The target is a bacterial macro domain-containing protein.

Target sequence: MNAIVSETRLPSGATLQLVQGDLTAETTDAIVNAANEHLQHGGGVAWAIVRTGGEVIQQESDAWVRRRGPVSHAEPAWTSGGTLPCRYVIHAVGPVWGESDDADAKLAAAVTGSLRAADGLRLASIALPAISTGIFGFPKERAADIILKSIEEYFKETPGSGIKLVRLVLYDQATITSFSKVWDDHFGAKPQT

Starting minibinder sequence: SARAREEYLRDLLRFMKEIGSDPEQVENALEKILEFIEDNRGKLDEKFVKDLEKVIKKYARKFRKARTKEEMEKLSKKTLDKLIKIFEKHLQ

All structures and changes in binding described here come from computation, and none has been measured.

The first round tests E24V in binder helix 2, where Glu24 lies against target Trp47, hydrogen-bonds to it and forms a salt bridge with target Arg51. Predicted affinity turns out about unchanged, and the starting sequence remains the working design. Val24 retains only the packing against Trp47, suggesting that the polar links add little net benefit.

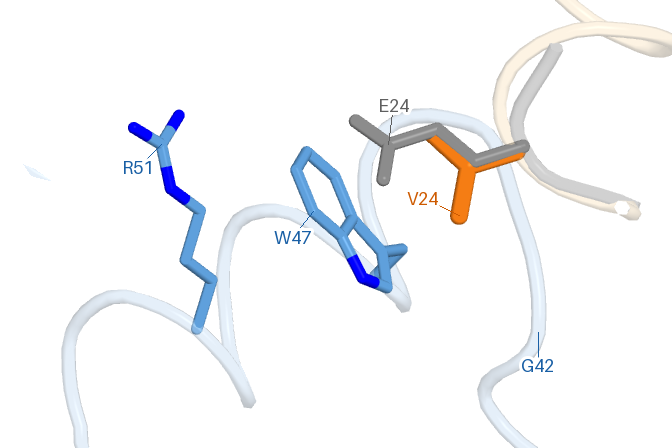
E24V, with the old side chain in gray, the new one in orange and target Gly42, Trp47 and Arg51 in blue. Dashes in these pictures mark polar contacts in a single prediction; some don't hold up in repeat predictions, and the text doesn't count them.

Round 2 introduces M72K in helix 4, where Met72 rests on target Gly42. With this mutation, the target is expected to find the binder a far looser partner. Lys72 still meets Gly42 and adds packing and a hydrogen bond to the backbone of target Gln40. The cost of placing a charge against this loop probably outweighs the added bond.

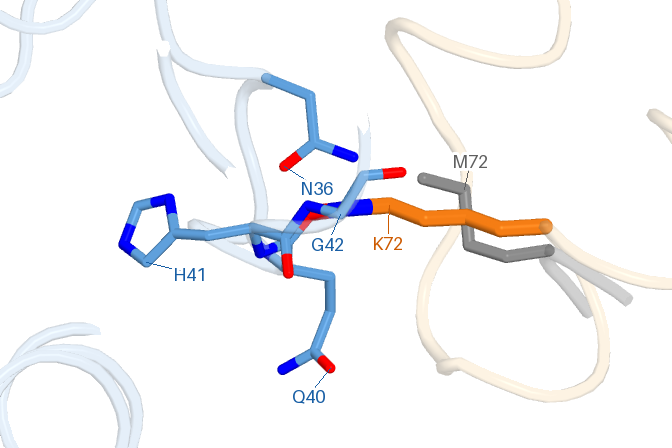
M72K beside target Asn36, Gln40, His41 and Gly42.

Round 3 combines E27V+M72I. Binder Glu27 touches target Gly43 and Ile135 and hydrogen-bonds to the Gly44 backbone, while Met72 sits on target Gly42. The resulting binder is predicted to bind more tightly and becomes the working design. Val27 keeps the Gly43 contact, Ile72 spans target Gln40 and Gly42, and the backbone of binder Lys69 gains a hydrogen bond to Gln40, although some contacts with target Ile135 and Asn36 disappear. Compact nonpolar side chains may suit this glycine-rich loop, but neither mutation can be credited alone.

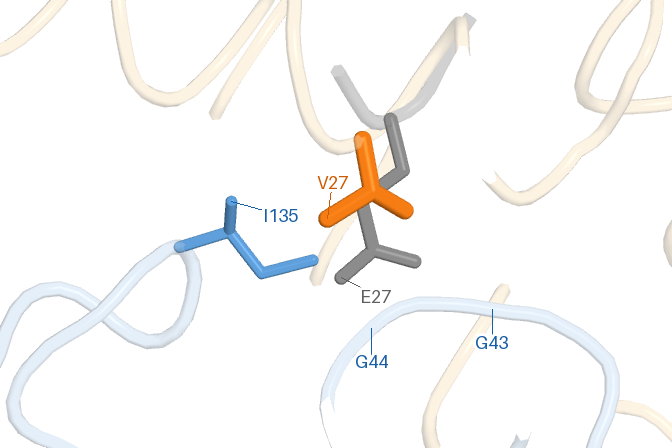
E27V beside target Gly43, Gly44 and Ile135.

In round 4, R67L replaces a binder loop arginine that leans on target His38. Relative to the working design, the mutation yields a much poorer predicted binder. Leu67 still touches His38, but binder Val27 and Lys65 lose their packing against target Gly43 and Glu37, respectively. Contact with His38 alone appears insufficient.

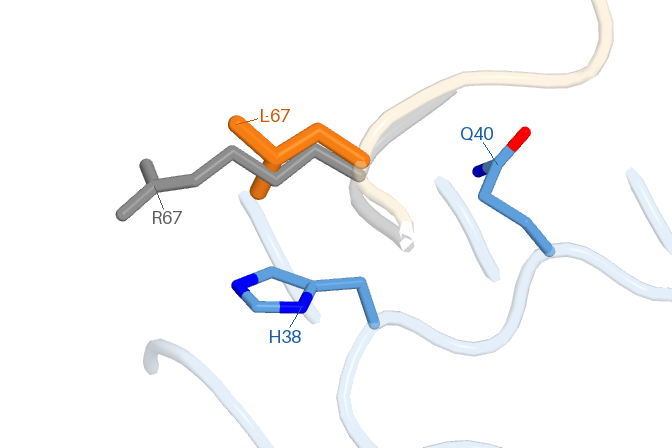
R67L with target His38 and Gln40.

Round 5 applies I72R to the isoleucine covering target Gln40 and Gly42. Computed affinity comes out lower. Arg72 reaches only Gln40, and both the binder Lys69 hydrogen bond to that residue and the Lys65 packing on target Glu37 are lost. As with lysine, a long, charged side chain seems ill suited here.

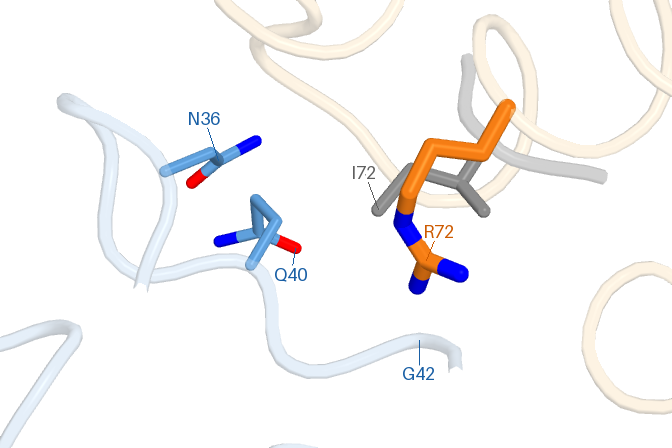
I72R near target Asn36, Gln40 and Gly42.

Round 6 returns to the arginine beside target His38 with R67I. The target is predicted to find this variant a much looser partner. Ile67 maintains the contact and the binder Ala66 backbone gains a hydrogen bond to His38, while Lys65 stops packing against target Glu37. The likely problem is the exchange of a charged group for a hydrophobic one.

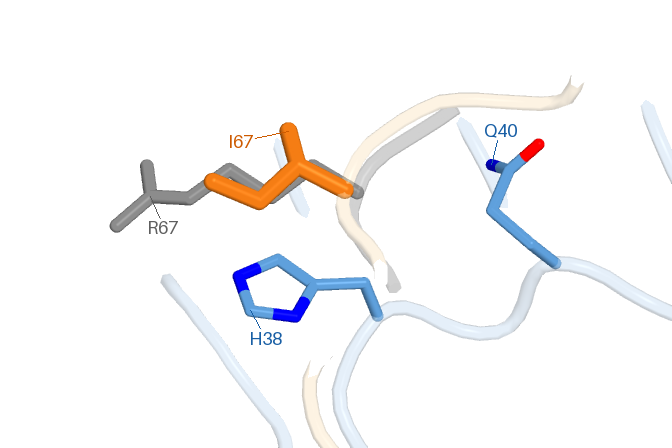
R67I next to target His38 and Gln40.

In round 7, R67T puts a small polar residue in place of the same His38 neighbour. The binder is expected to hold the target less tightly. Thr67 touches His38, but the binder loses its Glu24 salt bridge to target Arg51 and its Lys65 packing on target Glu37. The hydroxyl group may explain why the penalty is milder than with leucine or isoleucine.

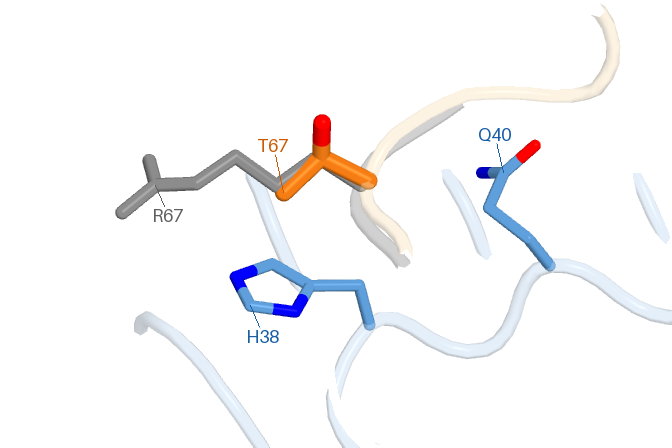
R67T alongside target His38 and Gln40.

Round 8 tests E38D+A66K. Binder Glu38, in helix 2, forms a salt bridge with target Lys140, and binder loop residue Ala66 only grazes target Asn36, His38 and Gln40. The pair makes a far poorer modelled binder than the working design. Asp38 preserves the salt bridge and Lys66 remains just as peripheral, so the contacts neither explain the drop nor show which mutation causes it.

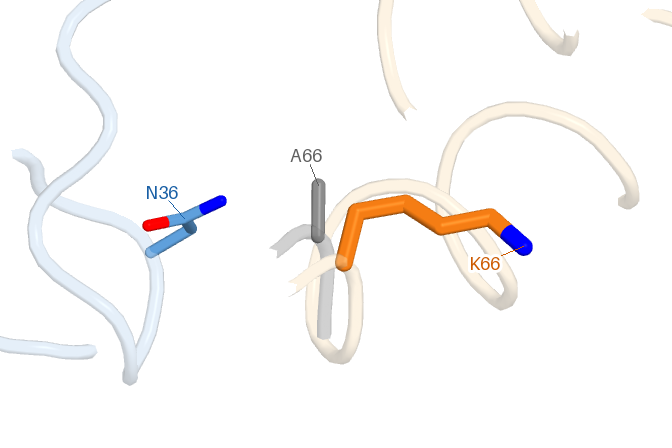
A66K near target Asn36.

Round 9 places I72P in helix 4, where isoleucine contacts target Gln40 and Gly42. Predicted affinity proves lower. Pro72 touches only Gly42, and the interface rearranges: binder Glu31 and Phe63 gain contacts, while the Glu24 hydrogen bond to target Trp47, the Ala60 contact with target Val96 and the Arg64 salt bridge to target Glu37 vanish. Proline's short reach and constrained backbone may alter how the binder sits.

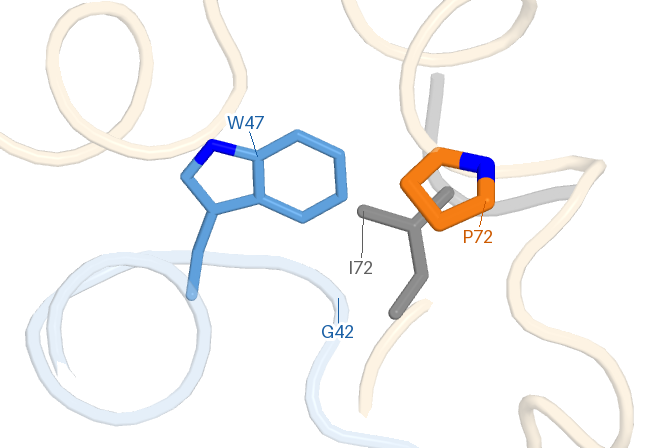
I72P with target Gly42 and Trp47, the old binder superimposed on the new pose.

Round 10 examines A60T in helix 3, where Ala60 nestles against target Val96 and Phe136. With threonine installed, the target is expected to find the binder a far looser partner. Thr60 keeps both contacts and hydrogen-bonds to the target Ile135 backbone, while binder Lys65 loses its packing on target Glu37. This hydrophobic patch probably has little tolerance for extra bulk or polarity.

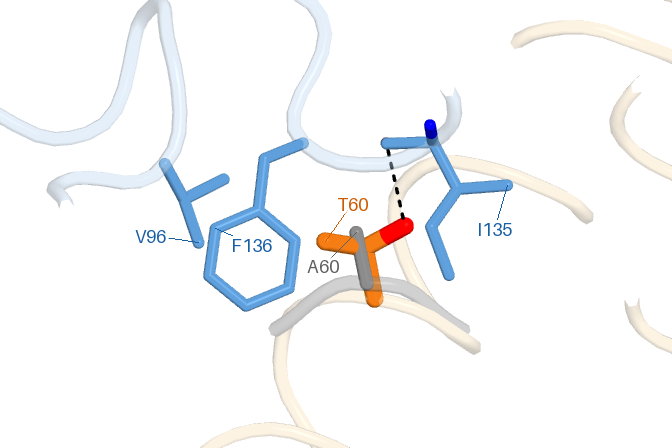
A60T among target Val96, Ile135 and Phe136.

In round 11, R67K exchanges the arginine on target His38 for lysine. This variant is predicted to bind about as tightly as the working design and is not adopted. Lys67 retains the His38 contact, and its tolerance suggests that a long, positively charged side chain is what matters. Binder Lys65 again loses its packing on target Glu37, so that loss alone is unlikely to explain the earlier declines.

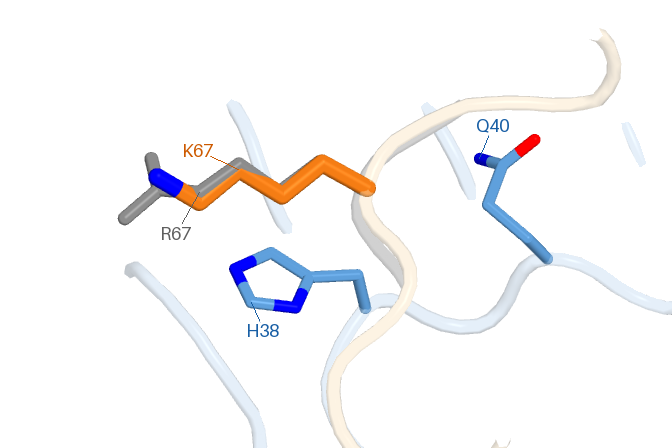
R67K beside target His38 and Gln40.

Round 12 tries R67N at the same contact with target His38. Compared with the working design, it gives a poorer computed binder. Asn67 still touches His38 and no other contact changes, consistent with a neutral polar group being only a partial substitute for a cation.

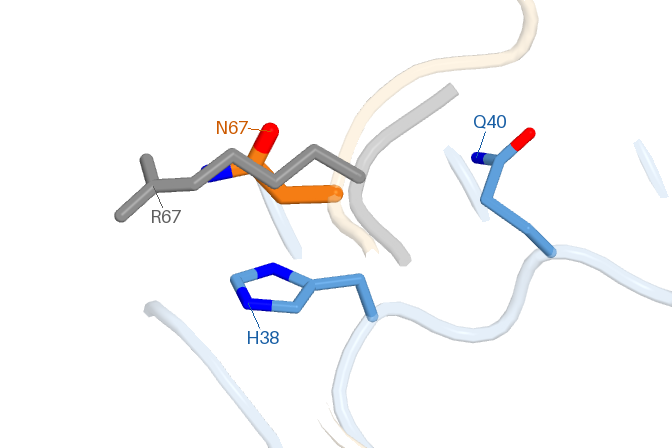
R67N with target His38 and Gln40.

Round 13 introduces R64N in helix 3. Arg64 forms salt bridges with target Glu37 and Glu99, shares a backbone hydrogen bond with Glu37, and lies against target Val93, Val96 and Phe136. Predicted affinity turns out higher, and the mutation joins the working design. Asn64 gives up the salt bridges and Val93 but keeps the backbone bond, Val96 and Phe136, and now packs against Glu37 and hydrogen-bonds to it. Binder Ala60 loses contact with Val96, and Phe63 with Phe136. A short amide may be cheaper to desolvate and immobilize here than arginine.

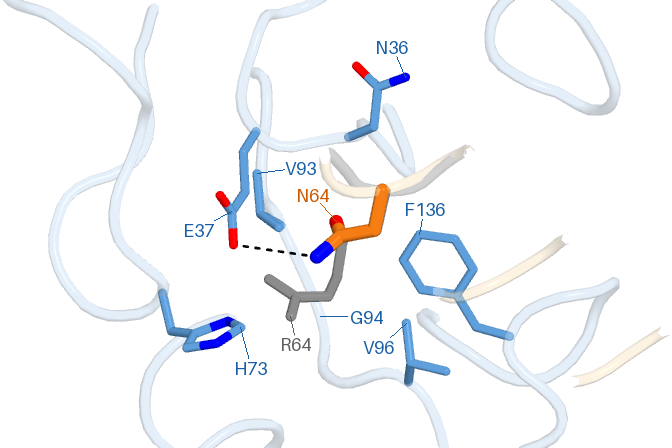
R64N amid target residues including Glu37, Val93, Val96 and Phe136.

Round 14 combines F63L+R67L. Binder Phe63, in helix 3, contacts target Asn36, Gly42 and Ile135 and hydrogen-bonds to Asn36 through its backbone, while Arg67 rests on target His38. The target is predicted to find this double mutant a looser partner. Leu63 keeps only the backbone bond, and although Leu67 still meets His38, the binder Lys65 backbone loses its hydrogen bond there. R67L was unfavorable on its own and could account for the decline, leaving the effect of F63L uncertain.

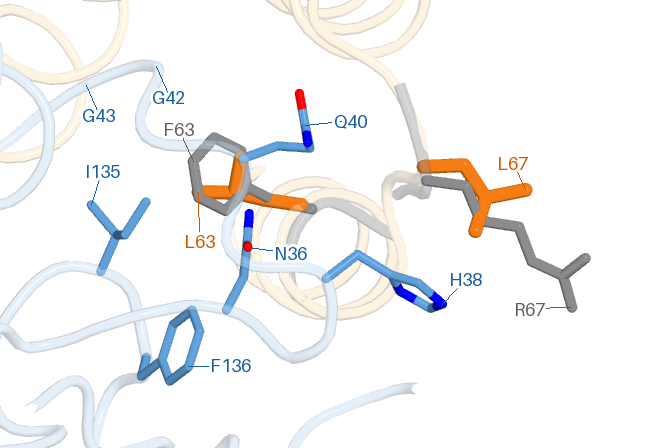
F63L+R67L with target residues including Asn36, His38, Gly42 and Ile135.

In round 15, F63Q replaces the ring that touches target Asn36, Gly42 and Ile135. The binder is expected to bind about as tightly as the working design, which keeps phenylalanine. Gln63 retains the backbone bond and packing at Asn36 only, suggesting that the ring's wider reach is dispensable.

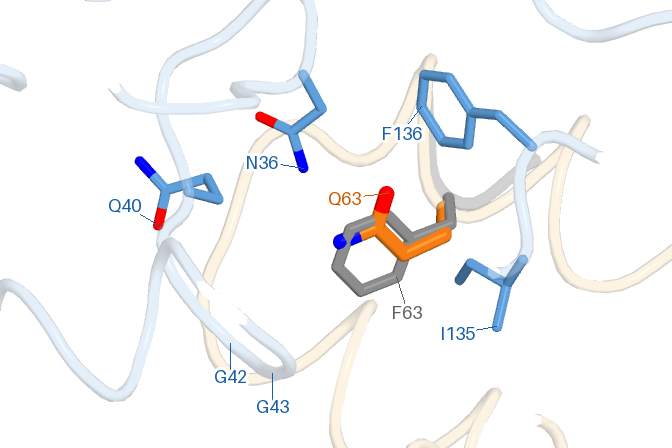
F63Q near target Asn36, Gly42, Ile135 and Phe136.

Round 16 tests E24V+E31D in helix 2. Binder Glu24 packs against and hydrogen-bonds to target Trp47 and shares a backbone bond with target Gly42, while Glu31 merely brushes target Gly44, Gly134 and Ile135. The pair makes a roughly equivalent predicted binder and is not carried forward. Val24 keeps only the Trp47 packing and Asp31 skims Ile135, so neither glutamate appears essential.

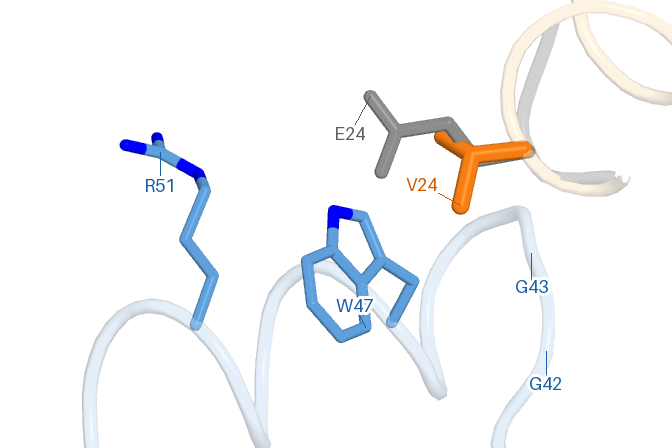
E24V beside target Gly42, Gly43, Trp47 and Arg51.

The best design overall carries E27V+R64N+M72I. It is predicted to bind far better than the starting design, and its interface is modelled with confidence.

Final sequence: SARAREEYLRDLLRFMKEIGSDPEQVVNALEKILEFIEDNRGKLDEKFVKDLEKVIKKYARKFNKARTKEEIEKLSKKTLDKLIKIFEKHLQ

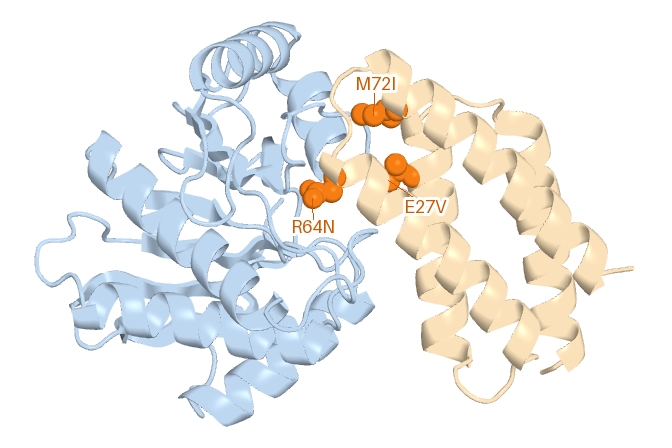
The final complex, with the target in pale blue, the binder in pale orange and the side chains changed by E27V+R64N+M72I as orange spheres.

The predictions favor a binder that fits compact side chains against the target's loops. Binder Val27 and Ile72, introduced together, supply nonpolar contacts along target Gln40 to Gly43, while binder Leu30 and Tyr59, which are never varied, cover target Ile135. Near target Val96 and Phe136, the preferred binder residues are a small alanine at position 60 and an asparagine at 64 that hydrogen-bonds to target Glu37. Position 67, beside target His38, does best with arginine or lysine. Positions 24 and 63 are more permissive, accepting replacements that preserve contact with target Trp47 and Asn36, respectively.

The predictions disfavor positive charge or proline at binder position 72, threonine at 60, the E38D+A66K pair, and uncharged residues at 67, especially hydrophobic ones. They also suggest that an added hydrogen bond is worth less on this surface than a side chain whose size and charge suit its surroundings.